Interviewer: The target is a VOC domain-containing protein from Pseudomonadota.

Its sequence is: MFSHVCMGVTDVERAFAFYAPLMEALRLDLKFRDPHGWTGWKPAGAPRPLFLIGRPFDGAPHAPGNGQMTAFLAADRATVDRVYALALRAGGASEGAPGLRPHYHPDYYGAYFRDLDGNKLCVCCHEPA

The starting minibinder, 87 residues long, is: MKEVSSKEELKEALEKFLELLKTEKVKKRFKEFMEKILKSESSNFVVYIKKTEDNTLNLVVIDSEGEIFFAQYNLKKPDELILKIFK

This is the structural model for those sequences.
């Protein structure tokens, strides 16, 4: 499906401190840290897709895209709850507490938040409890 | 990563990180940083410690107020220690 997804951040070290505990909770392994480029995570046991963070290429200040959201799959609802709690604890902003969204389908359980740069994220589980 | 519920557990985790630092210069800097972390009035902490394949140690401590303490240490550059506090 995807080779990689890139997310723009203002300060890569600040963003790393935010994302690293979240990625570990999602069982995503840190693959590389390039101090002059991208930092990236991958699924355990697979080489792709990559989730990458880095500064905007054109050197302009980061601005999150309107209507854009990156959604991560969680294995279970407890992981959704944990990732959301970690994100808020690390200074992220809520965009929707963990819960069912039956409008999508009966088992959809998701949470929504923004990172420290205002990028919107989702963590969700599609499996029954 | 690990959720710790006492300053004694936090100090143990921080001392494990300290033991991995190679020079007295960076050990002294990290001890001062530890003192700042341990002065937190928080009752619990999230502690993340990970070594990457390029021999870089990463420490993230998040207190219950959302303050983030960050350390990074490249074992190949033994006198260079990055320390930051975010929030």
């Amino acid at each position: 499906m995807f080779s990689h997804v890139c997310m723009g951040v203002t300060d890569v070290e600040r963003a790393f401190a935010f994302y690293a505990p979240l990625m570990e909770a999602l069982r995503l392994d840190l693959k590389f840290r390039d101090p002059h480029g991208w930092t990236g995570w991958k699924p355990a046991g697979a080489p792709r897709p990559l989730f990458l963070i880095g500064r905007p290429f054109d050197g302009a200040p980061h601005a999150p895209g309107n209507g854009q959201m990156t959604a991560f799959l969680a294995a279970d609802r407890a992981t959704v709850d944990r990732v959301y709690a970690l994100a808020l604890r690390a200074g992220g902003a809520s965009e929707g507490a963990p819960g069912l969204r039956p409008h999508y389908h009966p088992d959809y359980y998701g949470a929504y938040f923004r990172d420290l740069d205002g990028n919107k994220l989702c963590v969700c589980c599609h499996e029954p409890a | 990563m690990k959720e710790v519920s006492s300053k004694e557990e936090l100090k143990e985790a921080l001392e494990k990180f300290l033991e991995l630092l190679k020079t007295e210069k960076v050990k002294k800097r990290f001890k001062e940083f530890m003192e700042k972390i341990l002065k937190s009035e928080s009752s619990n902490f999230v502690v993340y410690i990970k070594k990457t394949e390029d021999n870089t140690l990463n420490l993230v401590v998040i207190d219950s107020e959302g303050e983030i303490f960050f350390a990074q240490y490249n074992l190949k550059k033994p006198d260079e220690l990055i320390l930051k506090i975010f929030k």

Where is the site?

Designer: It spans target helices carrying E13, F16, A17, E24 and R89, and a neighbouring strand running through L30 to R33. The binder meets it mainly with its own strands. All the structures and outcomes we discuss are computed, not measured.

Interviewer: The first variant combines F45->V in binder strand 2 with F86->Y in strand 5. What happens?

Designer: It is predicted to weaken binding, so the start remains the baseline. F45 only grazes target R89, while F86 rests against target R14 and A17. The variant cannot be placed reliably, and neither edit can be singled out.

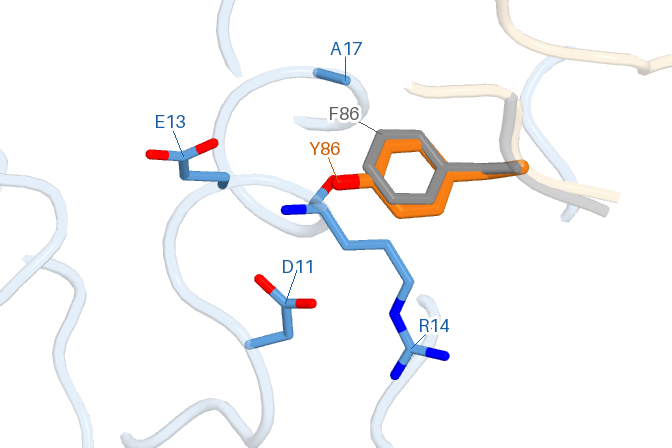
F86->Y near target D11, E13, R14 and A17, with the old side chain gray, the new one orange and target residues blue. In every panel, a dashed line is a polar contact in that particular model; only those that persist from model to model count as bonds in the text.

Interviewer: What about F70->Y, in strand 4?

Designer: That is predicted to strengthen binding greatly, and it becomes the baseline. The ring still lies against target E13 and F16, and tyrosine adds a hydrogen bond to target R33. Its hydroxyl probably explains the gain, despite some packing lost elsewhere.

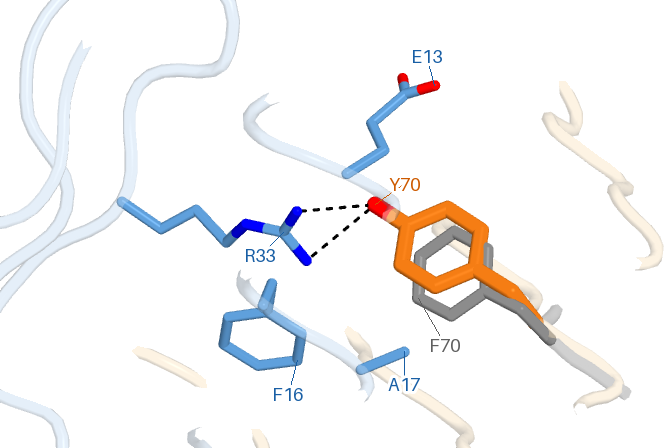
F70->Y with target E13, F16, A17 and R33.

Interviewer: And K84->H, in strand 5?

Designer: It is predicted to be very damaging, so lysine stays. K84 forms a salt bridge with target E13, which the shorter, mostly neutral histidine probably cannot replace. No dependable bound arrangement emerges.

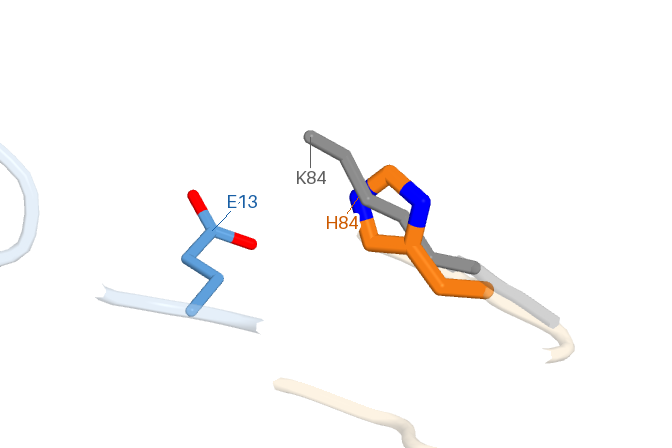
K84->H beside target E13.

Interviewer: How do T52->S in strand 2 and I82->K in strand 5 fare together?

Designer: They are predicted to be advantageous, and both join the baseline. I82 hardly reaches target E13, whereas lysine makes a salt bridge to it. Position 52 keeps target L30 and trades R33 for F32, and binder E53 gains a backbone hydrogen bond with target K31. Either edit could be responsible.

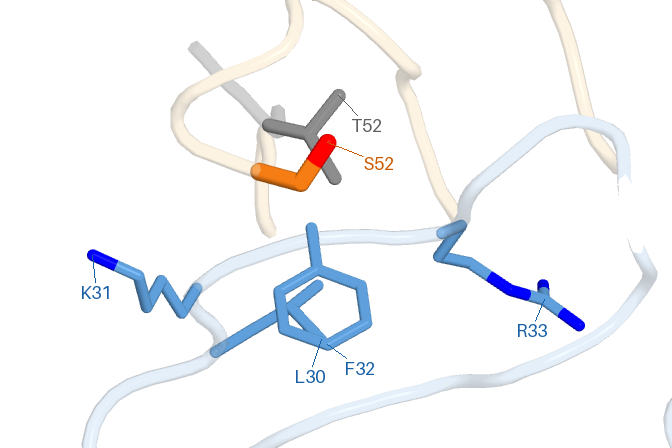
T52->S along target L30, K31, F32 and R33.

Interviewer: What does Y48->W do in strand 2?

Designer: It is predicted to weaken binding and is dropped. Tryptophan keeps the packing against target F16, A20 and E24 and adds a hydrogen bond to E24. However, the binder loses contacts with target K31 and F32, perhaps because the larger ring shifts its seating.

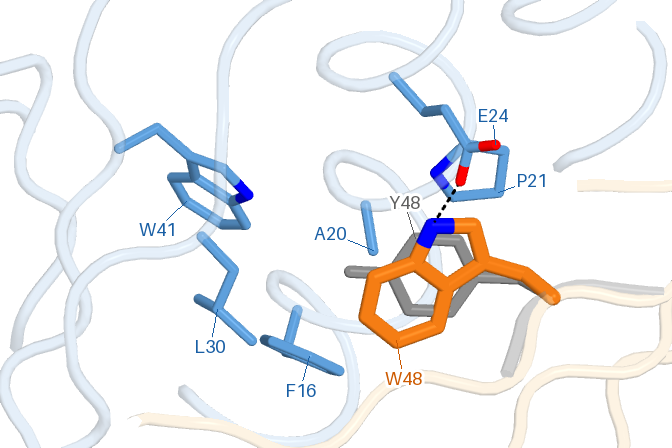
Y48->W among target F16, A20, P21 and E24.

Interviewer: Take E53->Y, in a loop, together with F86->Y.

Designer: The pair is predicted to be highly damaging. Y53 keeps the backbone bond to target K31 and reaches K42, but Y86 loses target E13, as does the salt bridge from binder K84. Disruption around E13 may be the cause, though the edits are not separated.

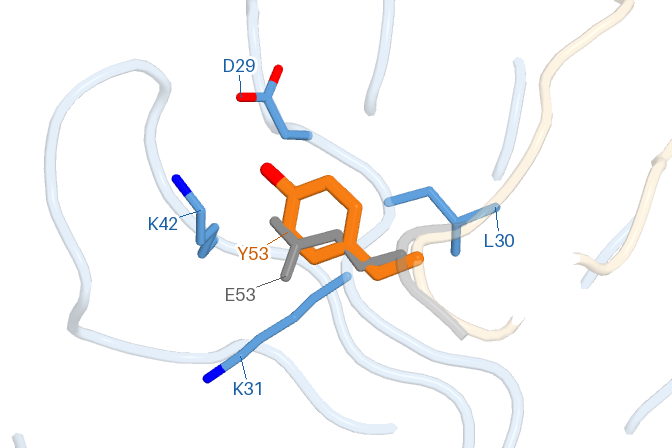
E53->Y near target D29, L30, K31 and K42.

Interviewer: What about M1->I at the binder's N-terminus, with F86->A?

Designer: Binding is predicted to weaken sharply. M1 lies against target P21, E24 and L86, and F86 against target E13 and R14. Both replacements have less reach, which plausibly costs packing, but there is no trustworthy complex to inspect.

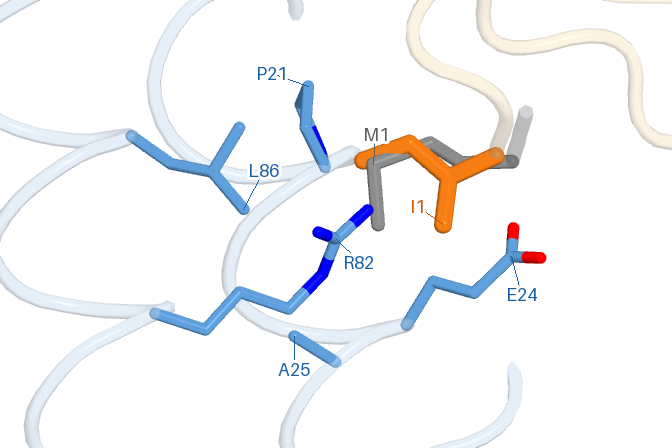
M1->I near target P21, E24, A25 and L86.

Interviewer: And I68->E, in strand 4?

Designer: This is predicted to be severely damaging, so isoleucine stays. It contacts target A17 and A90, whose methyl groups offer a carboxylate no partner. Burying a charge is the likely problem, although the variant's placement is uncertain.

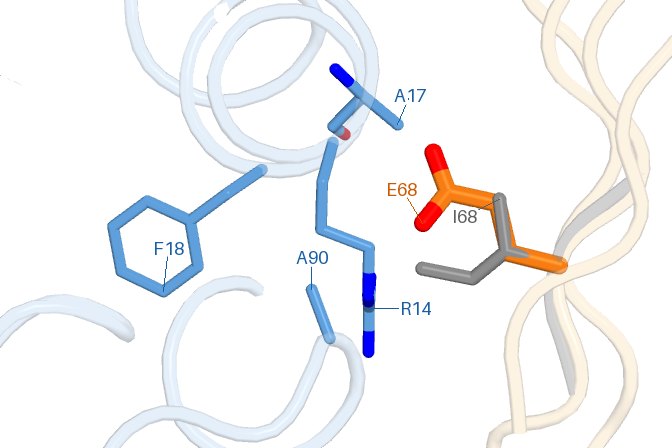
I68->E, overlaid on the earlier design's pose, with target R14, A17, F18 and A90.

Interviewer: How does the loop edit D54->N fare?

Designer: It is predicted to strengthen binding and enters the baseline. Both residues touch target F32 and hydrogen-bond to the backbone of R33, while asparagine gives up packing against R33. These contacts do not explain the gain.

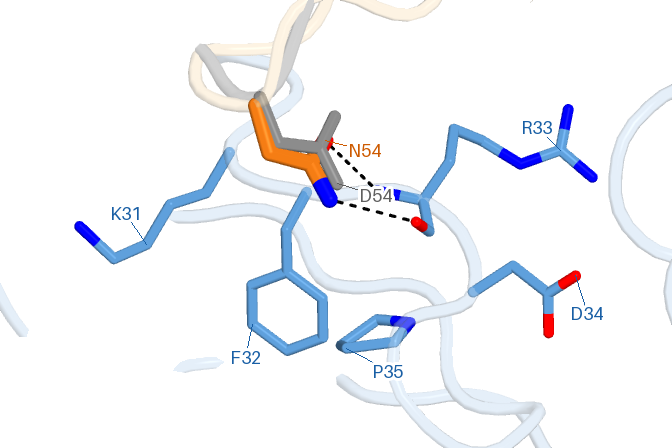
D54->N beside target K31, F32, R33 and D34.

Interviewer: What comes of N58->W, in strand 3?

Designer: It is predicted to weaken binding greatly. Tryptophan packs against target F16 and R33 but loses asparagine's hydrogen bond to R33. Binder K50 also loses its salt bridge to target E24, suggesting that the bulk disturbs the wider fit.

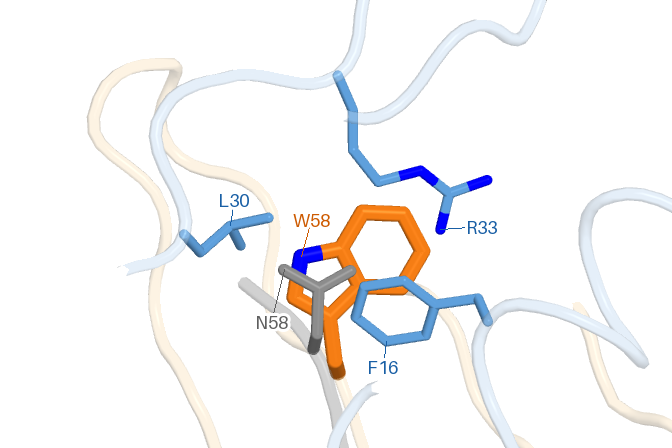
N58->W with target F16, L30 and R33.

Interviewer: And D63->Y, further along that strand?

Designer: That is predicted to be very damaging. The backbone of D63 hydrogen-bonds to target R89, whereas tyrosine only brushes it. The ring may displace the backbone, and removing a negative charge near arginine may also matter.

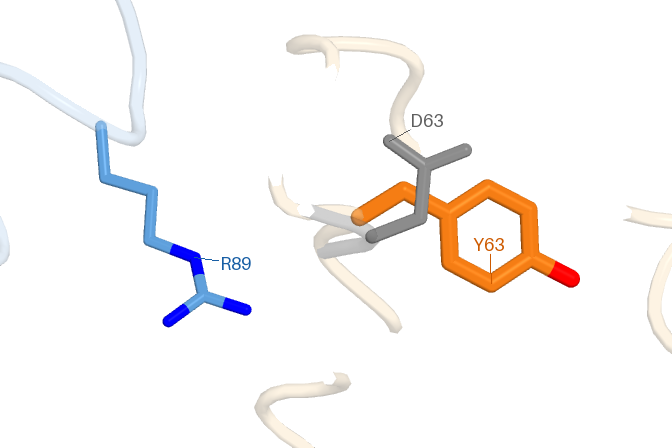
D63->Y beside target R89.

Interviewer: What does F86->Q do?

Designer: Binding is predicted to weaken substantially. Phenylalanine covers target E13, R14 and A17, while glutamine retains only R14. A new salt bridge from binder K84 to target D11 apparently cannot compensate. This single edit suggests that the patch favors a nonpolar ring.

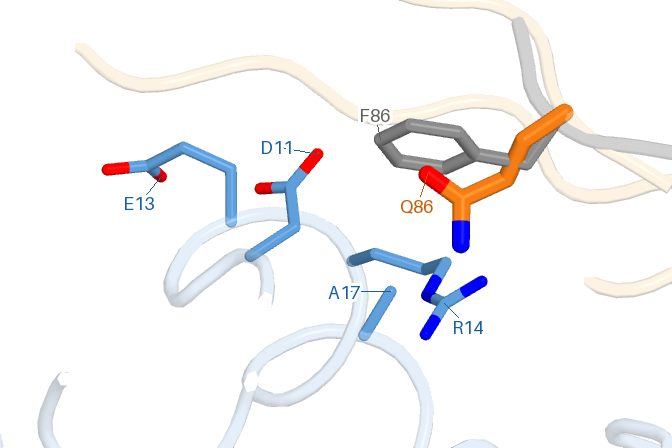
F86->Q near target D11, E13, R14 and A17.

Interviewer: How about Q72->S, in strand 4?

Designer: It is predicted to be tolerated, with little change, and the baseline keeps glutamine. Q72 merely skims target E13 and R33, and serine skims R33, so there seems little to lose.

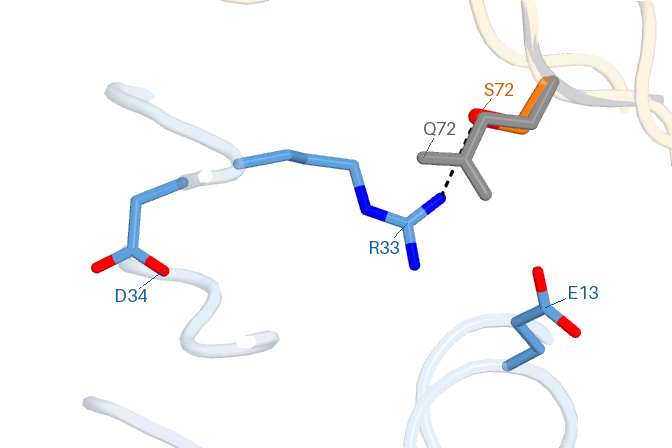
Q72->S with target E13, R33 and D34.

Interviewer: What happens with V60->W in strand 3 plus Y70->D?

Designer: Together they are predicted to be severely damaging. V60 fits against target F16 and A17, where tryptophan may be too large, and aspartate removes the Y70 ring while putting an acid near target E13. With no reliable complex, both explanations are inferences.

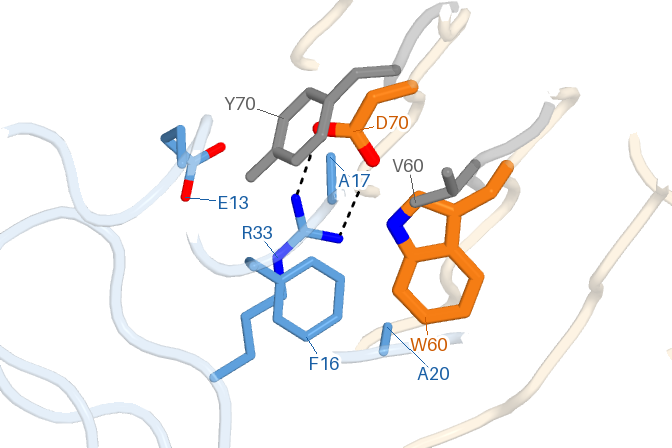
V60->W and Y70->D with target E13, F16, A17 and R33.

Interviewer: And the loop edit S64->D, with F86->D?

Designer: This variant is predicted to weaken binding greatly. D64 turns a glancing contact with target R89 into a salt bridge, but binder N44 loses a hydrogen bond to that arginine. D86 sheds packing against target E13 and A17 and sits near target D11, which probably repels it.

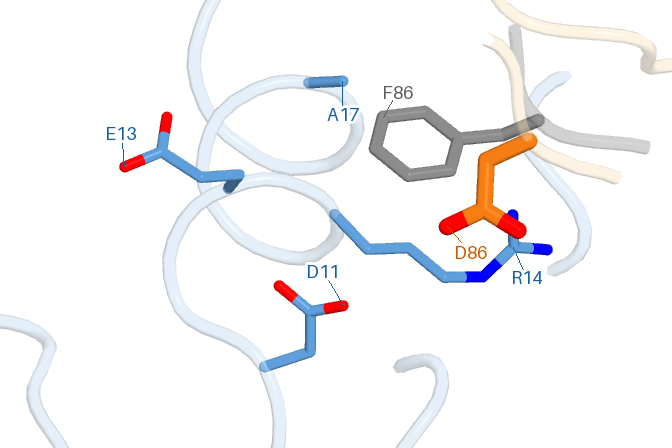
F86->D near target D11, E13, R14 and A17.

Interviewer: What about E3->I in strand 1, with E53->Y?

Designer: The combination is predicted to be roughly neutral and is not carried forward. Salt bridges from E3 to target R82 and R89 disappear, as does the one from E53 to target K31. Y53 adds hydrogen bonds to target D29 and the L30 backbone, so gains and losses may cancel.

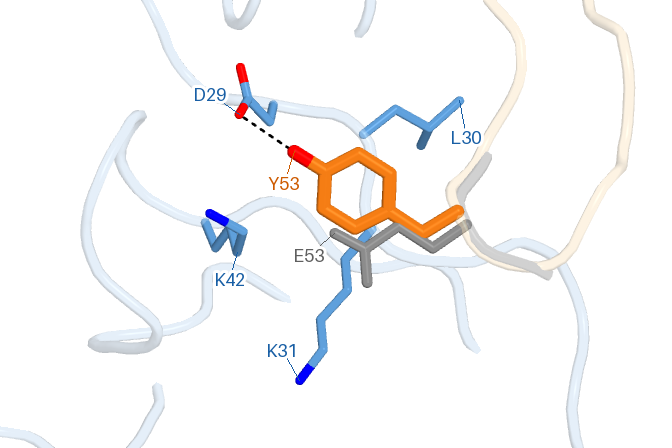
E53->Y with target D29, L30, K31 and K42.

Interviewer: How do S52->Y and Q72->Y fare?

Designer: They are predicted to weaken binding. Y52 adds hydrogen bonds to the target backbone at K31 and F32, and Y72 packs against target R33 and P35. Yet binder E53 loses its backbone bond, packing and salt bridge with K31, which may outweigh the additions.

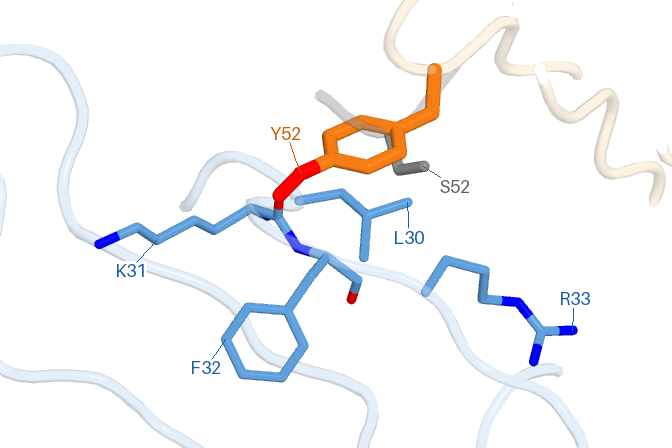
S52->Y along target L30, K31, F32 and R33.

Interviewer: Which design comes out best?

Designer: The baseline carrying F70->Y, T52->S, I82->K and D54->N, which is predicted to bind far better than the start, with a confidently modelled interface.

Its sequence is: MKEVSSKEELKEALEKFLELLKTEKVKKRFKEFMEKILKSESSNFVVYIKKSENNTLNLVVIDSEGEIFYAQYNLKKPDELKLKIFK

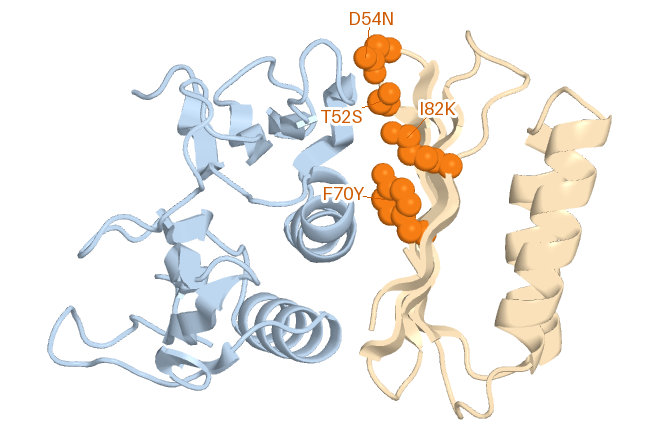
The whole final complex, with the target pale blue, the binder pale orange and side chains that differ from the start as orange spheres.

Interviewer: So what does this target want from a binder?

Designer: The predictions favor close nonpolar packing on the target helices, from binder M1, Y48, V60, I68 and F86, with polar partners around it. Binder Y70 and N58 hydrogen-bond to target R33, lysines at 82 and 84 pair with target E13, and binder N44 and D63 hold target R89. Small or polar residues at binder positions 52 to 54 suit the target strand, where the backbone bond to K31 seems worth preserving.

The predictions argue against tryptophan at binder positions 48 and 58, tyrosine at 63, an acid at 68, histidine at 84 and a polar replacement for F86. They generally disfavor bulky additions that win new contacts at the expense of existing ones.